A phenylalanine with two leucines just before it marks this site on a DUF538 domain-containing protein from Pentapetalae. It sits where a loop runs into a strand, and a 66-residue minibinder is modelled against it. Structures and outcomes here are all computed, so every statement about binding is a prediction drawn from a modelled interface.

Target: MSAVTEEIKASATEVYHGNEMCQIKSKFILREMGLPNGLLPLKDMEECGYVKETGFVWLKQKKRTDHTFQKIGKLTSYANEVTAVIEKGKIKKLTGVKTKELLFWIKLSDIYVDDPPTGKITFKTPTGLYRTFPTSAFEIEGCEEPSGQVKEV

Starting binder: QDFYSKDDILRFLRGLKKEAKYDPDIEVDEGGYDEAVKILRKALSPEAYKIAIKLIKEIIKLAKKQ

Backbone model:
């Protein structure tokens, strides 16, 4: 059954309905936490929410979708319900996301960038398998490397 | 861009076998076996390939015990 109860929805700081708002708000929350905005490319979202006090987030789409991150050639799947705890530079307790390695669909539990940023993002399974990729592989439109621009330390 | 090297591949498969023992809820695309073989033959020495195929078969067996 859904991990998002009416009690959770009642405690949520933000709840949005409809794909347009969910796309805008999910990308905003990711960027606000220092994560690439294309990390959770769900389609036809029906609902999303955020509980600021705990960092709990959820995203609901109509059905499971697959997404290929073209820069790294990785096929990833997103369930109809994706949940996580988000904090600065990190997603924890992730559910509903798998990546394909060879013939296996591997559940992901954590995603994080370094502090300070190194341009790398790491994906981790519940038992500690991990892969590291360029963060730029997960940015949407206009997320090119800043040329000649110095980021605040 | 191919992120598979022989050291990465075998380390990954050994780790995945360990994960399959812990949580056998690993979804296996059995129709992808032939493509996996093709990738591994291209990326690995004959000795590493033999090990990789053995590990894959063990992981599939662990996943199916569920």

The binder surrounds that residue, target Phe104, with Leu16 from helix 1, Ile26 and Val28 from the following loop, and Ile56, Ile59 and Ile60 from helix 3. In the loop, Glu27 and Asp29 pair backbone to backbone with target Trp105 and Leu103. All swaps are in the binder, and each mutant is built on and compared with the incumbent, the best design so far.

The first mutant combines Phe12→Thr, Glu27→Tyr and Asp29→Glu, and predicted binding is essentially unchanged. Thr12 trades packing on target Glu101, Ile106 and Leu129 for a hydrogen bond to Arg131. Tyr27 loses salt bridges to target Arg64 and Lys98, while Glu29 keeps its bridge to Lys100. Both retain their backbone pairing, which may explain the tolerance.

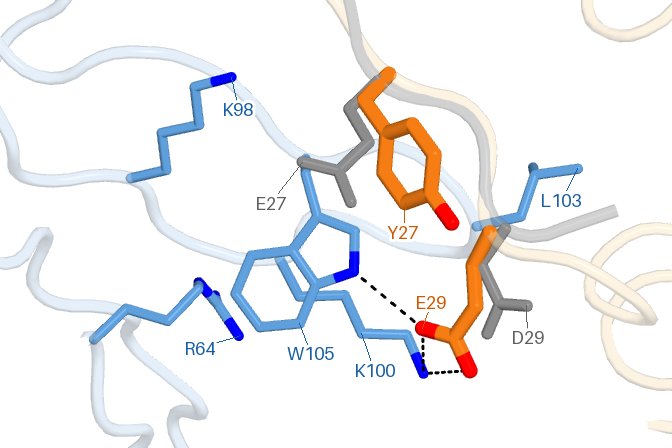
Glu27→Tyr and Asp29→Glu by target Lys98, Lys100 and Trp105, with old side chains gray, new ones orange and target residues blue. These views use one predicted model apiece and draw its polar contacts as dashes; the text counts only contacts that most of the models share.

With Arg11→Met, Tyr33→Gln and Ile59→Leu, the predicted effect is negative. Met11 is peripheral, and Gln33 and Leu59 keep their respective target partners, Leu103 and Phe104. Binder Ile60 loses Phe104, however, so helix 3 may sit less snugly.

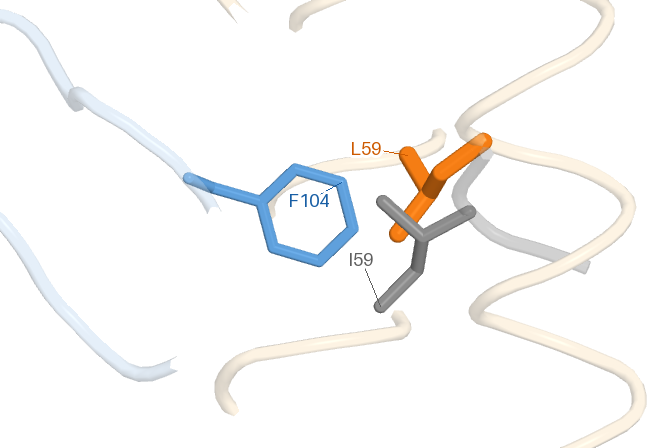
Ile59→Leu beside target Phe104.

Gln1→Asn with Lys18→Glu is predicted to leave binding about level. Gln1 only grazes the target, and neither new side chain holds a contact, which probably explains why even a charge reversal passes unnoticed.

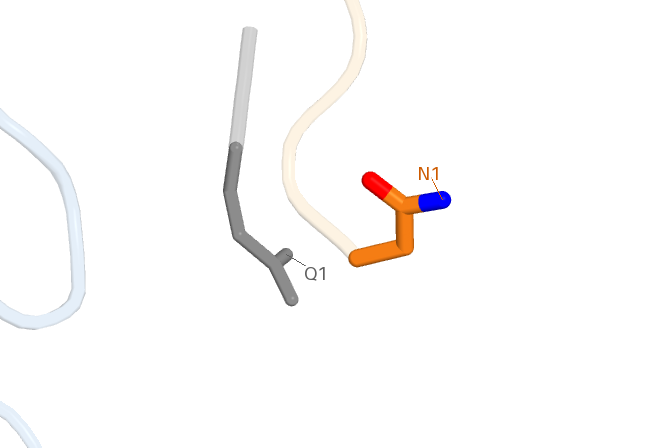
Gln1→Asn, with the old binder overlaid on the new pose and no target residue nearby.

For Phe12→Tyr, Glu19→Asp and Glu27→Gln, the predicted effect is neutral. Tyr12 preserves the aromatic packing and adds target Arg131. The shorter Asp19 hydrogen-bonds to target Thr127 but no longer to Thr125, and Gln27 replaces its salt bridges with a hydrogen bond to Lys98. Gains and losses may cancel.

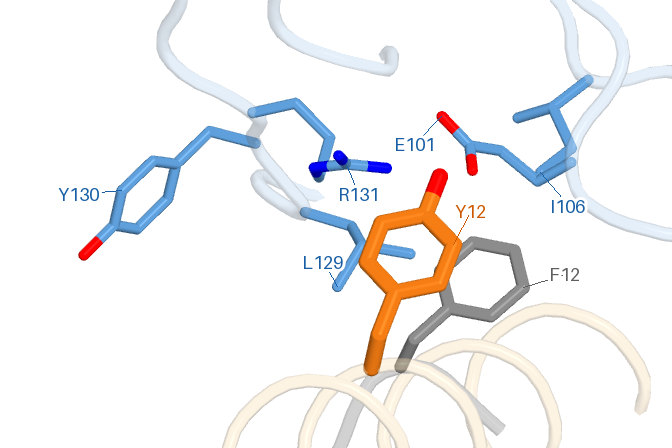
Phe12→Tyr among target Glu101, Ile106, Leu129 and Arg131.

A mutant carrying Leu16→Ile and Glu19→Leu is expected to bind about as well as the incumbent. Ile16 still covers target Phe104 and Ile106. Leu19 cannot hydrogen-bond to the target threonines but packs against Ile106 and Thr125, so nonpolar contact apparently can substitute here.

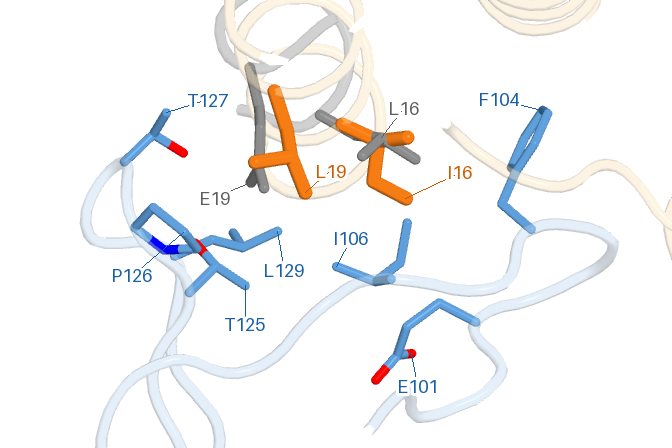
Glu19→Leu and Leu16→Ile near target Phe104, Ile106, Thr125 and Thr127.

Leu13→Ser, Asp29→Ser and Ile59→Leu together are predicted to weaken binding sharply. The model finds no reliable placement, so only the old contacts offer clues. Serine cannot reproduce Asp29's salt bridge to target Lys100, and at position 13 it removes hydrophobic bulk near Leu102 and Phe104. Either could matter, as could Leu59, shared with an earlier setback.

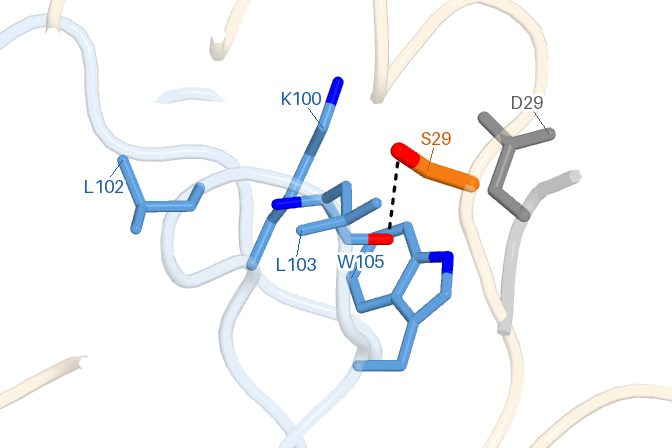
Asp29→Ser near target Lys100, Leu103 and Trp105.

The mutant with Phe3→Asp, Gly15→Phe and Glu27→Tyr is expected to be a much weaker binder. Asp3 gives up packing on target Arg131 and Phe133, and bulky Phe15 finds no lasting partner. Binder Ile60 also leaves target Phe104. Tyr27 keeps its backbone pairing and was tolerated earlier, so suspicion falls on the other swaps.

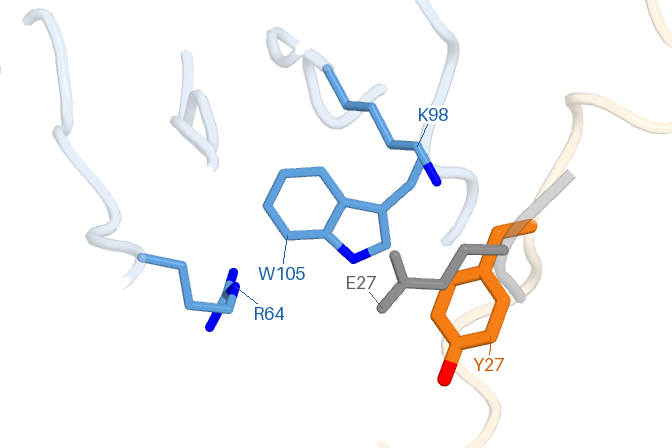
Glu27→Tyr with target Arg64, Lys98 and Trp105.

Combining Leu13→Arg, Asp25→Glu and Ile56→Val is predicted to diminish binding greatly. No dependable complex emerges. Arg13 would bring charge toward hydrophobic target residues, Val56 offers less surface to Leu103 and Phe104, and Glu25 lengthens the partner of Lys107. Their effects cannot be separated, though Leu13 is again among the residues replaced.

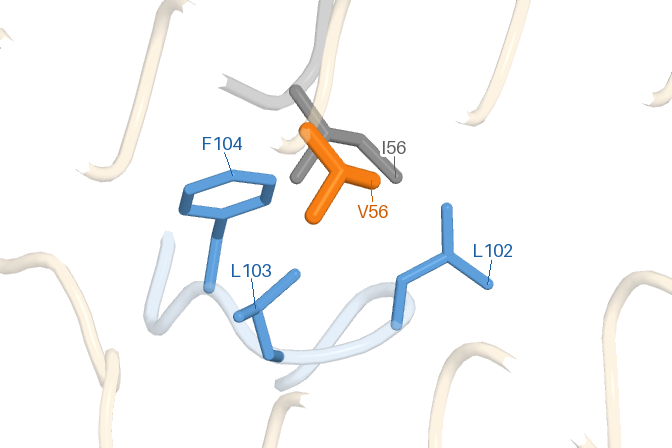
Ile56→Val overlaid on the incumbent's pose, by target Leu102, Leu103 and Phe104.

Tyr4→Asp, Lys18→Arg and Glu19→Leu make little predicted difference. Asp4 loses tyrosine's hydrogen bonds to target Glu101 and the Leu102 backbone, Arg18 stays out of contact, and Leu19 rests on Thr127. Binder Asp2 picks up a salt bridge to target Lys74, perhaps compensating.

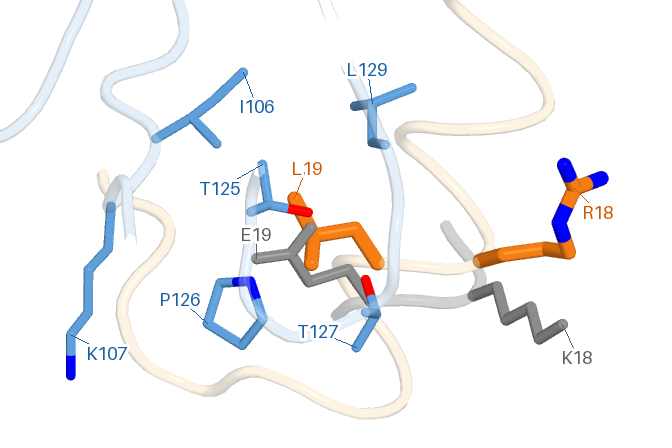
Glu19→Leu and Lys18→Arg, with target Ile106, Thr125 and Thr127.

The predicted effect of Phe3→Val, Leu13→Ile and Leu16→Arg is negative. Val3 loses hold of the target, and Ile13 only brushes Leu102. Arg16 still lies on target Phe104 and Ile106 and adds a hydrogen bond to the Trp105 backbone, but that may not repay placing a charge on a greasy surface. Binder Ile60 again loses Phe104.

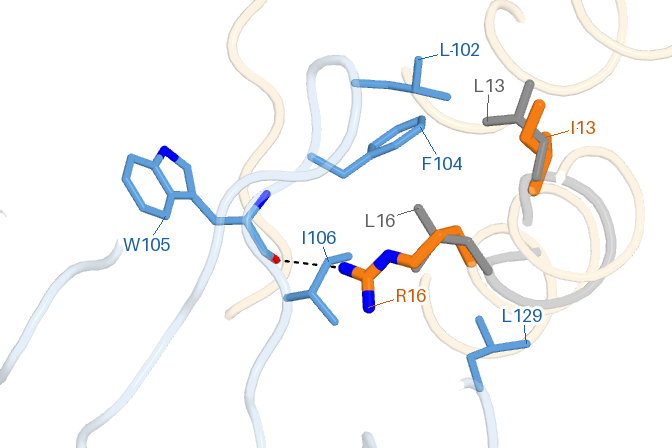
Leu16→Arg and Leu13→Ile facing target Leu102, Phe104, Trp105 and Ile106.

Pairing Tyr4→Asp with Gly32→Glu is predicted to weaken binding severely. The complex cannot be placed with confidence. Since Asp4 was tolerated in other company, Glu32 is the likelier cause. Gly32 lies just against target Leu103, where there may be no room for a side chain.

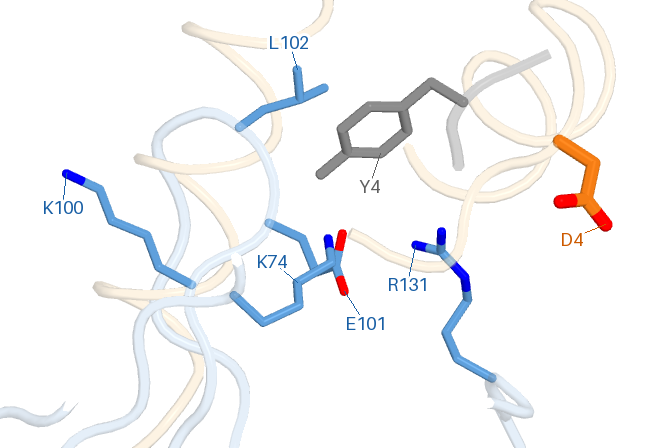
Tyr4→Asp overlaid on the incumbent's pose, near target Glu101 and Leu102.

Tyr4→Glu, Ile26→Val and Gly32→Ile yield what is expected to be a far weaker binder. Again the pose is unreliable. Glu4 would put an acid near target Glu101, and Val26 shortens a side chain that meets Phe104. Still, both charged and hydrophobic replacements of Gly32 now accompany large losses, suggesting a problem of space.

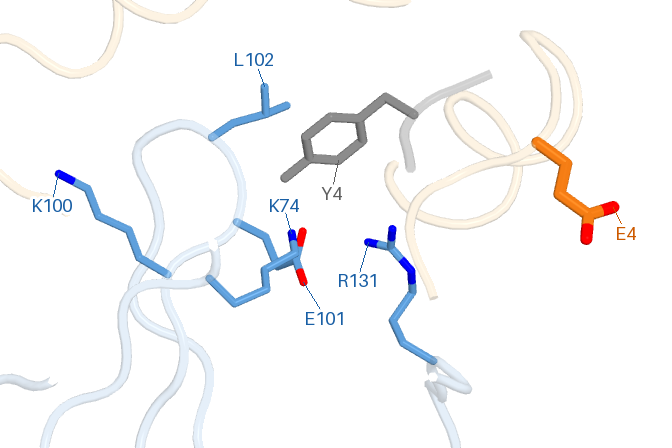
Tyr4→Glu overlaid on the incumbent's pose, near target Lys74, Glu101 and Arg131.

Gln1→Asn, Val37→Ala and Ile59→Thr are predicted to strengthen binding, and this mutant becomes the incumbent. Asn1 and Ala37 make no lasting target contact, while the smaller, still β-branched Thr59 stays on Phe104. Binder Phe12 gains target Arg131 but loses Ile106, and Tyr22 reaches Pro126. Asn1 was neutral before, so the other swaps may let the helices settle differently.

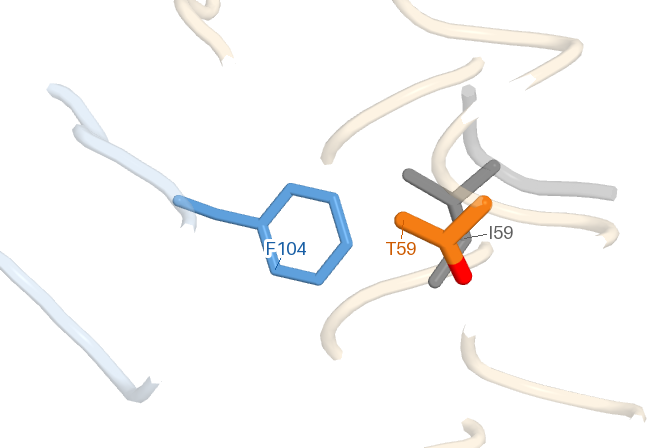
Ile59→Thr beside target Phe104.

Adding Asp2→Asn, Glu19→Asp and Glu30→Pro is predicted to diminish binding. Asn2 and Pro30 make little or no contact. Glu19 spans target Ile106, Thr125 and Thr127, whereas Asp19 only packs on Thr127, and binder Tyr22 loses Pro126. Asp19 was tolerated earlier, so its short reach may matter only in this setting, or proline may disturb helix 2.

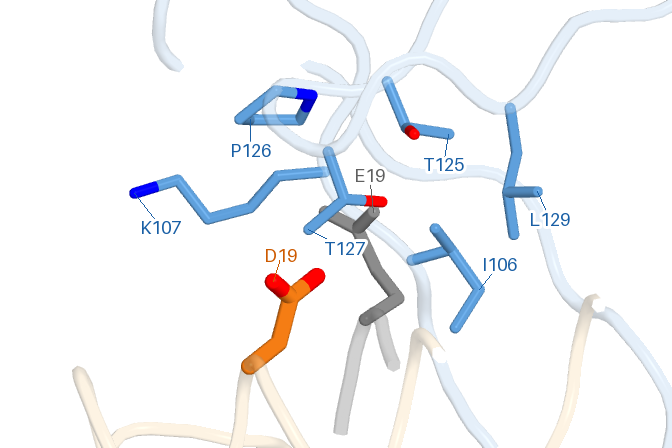
Glu19→Asp near target Ile106, Thr125 and Thr127.

With Ile26→Val and Gly31→Ala, the predicted effect is positive, and both swaps carry forward. Val26 keeps target Phe104 and Ile106, and Ala31 has no steady partner, so contacts do not explain the gain. Alanine may stabilize helix 2. The result also makes Val26 an unlikely culprit in its earlier appearance with Ile32.

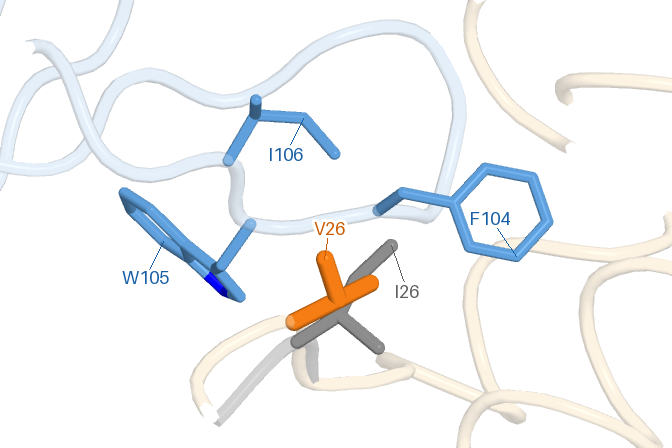
Ile26→Val beside target Phe104, Trp105 and Ile106.

Glu19→Pro with Glu27→Val is expected to give a much weaker binder. Pro19 loses all of glutamate's contacts and may distort helix 1, where Leu16 loses target Glu101 and Leu129. Val27 keeps its backbone pairing with target Trp105 but sheds its side-chain contacts. Tyrosine and glutamine were tolerated there, making proline the stronger suspect.

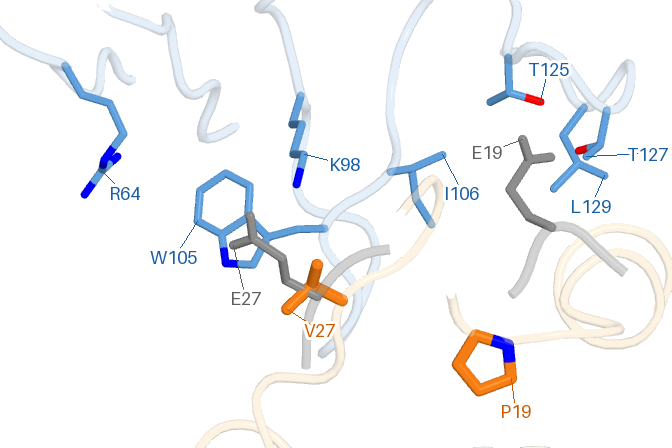
Glu27→Val and Glu19→Pro, with target Lys98, Trp105, Thr125 and Thr127.

Lys6→Asp, Val28→Ala and Ala36→Val are predicted to boost binding, and the mutant replaces the incumbent. Asp6 is out of contact. Ala28 keeps target Phe104 but releases Leu103, which the larger Val36 now covers along with Leu102. Shifting bulk from the loop to helix 2 may improve the fit, even as binder Glu27 loses its salt bridge to target Arg64.

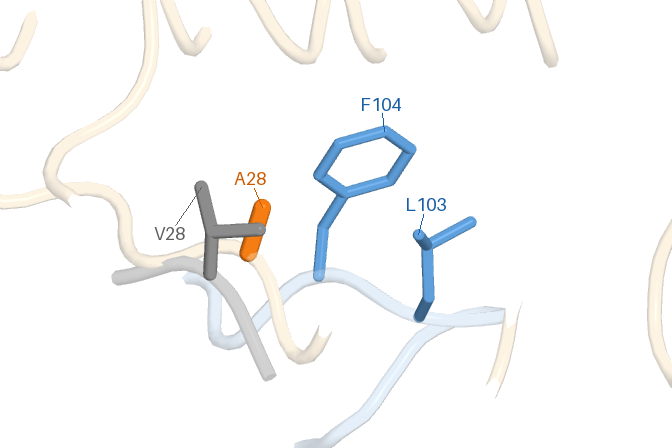
Val28→Ala beside target Leu103 and Phe104.

This design is the best overall and is expected to be a far stronger binder than the start, with a confidently modelled interface. It carries Gln1→Asn, Lys6→Asp, Ile26→Val, Val28→Ala, Gly31→Ala, Ala36→Val, Val37→Ala and Ile59→Thr, none tested alone.

Final binder: NDFYSDDDILRFLRGLKKEAKYDPDVEADEAGYDEVAKILRKALSPEAYKIAIKLIKETIKLAKKQ

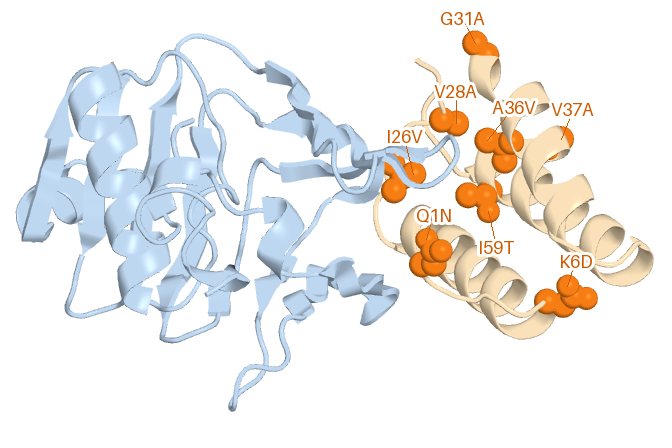
The final complex, with the target pale blue, the binder pale orange and side chains changed from the start as orange spheres.

The predictions favor a closely fitted, mostly nonpolar cover over target Leu102, Leu103, Phe104 and Ile106. Binder Leu16, Val26, Val36, Ile56 and Ile60 supply it, with small side chains at 28 and 59. Binder positions 27 and 29 pair with the backbone of target Trp105 and Leu103, and an acid at 29 meets Lys100, while the salt bridges at 27 appear dispensable. Around the edge, binder Asp23 meets target Lys107, Phe12 lies on Leu129 and Arg131, Tyr22 rests on Pro126, and Glu19 reaches Thr125 and Thr127, although leucine can serve there.

The predictions argue against replacing binder Gly32 or Leu13, and against charge at 16, bulk at 15, leucine at 59 or proline at 19, with the caution that each was seen only alongside other swaps.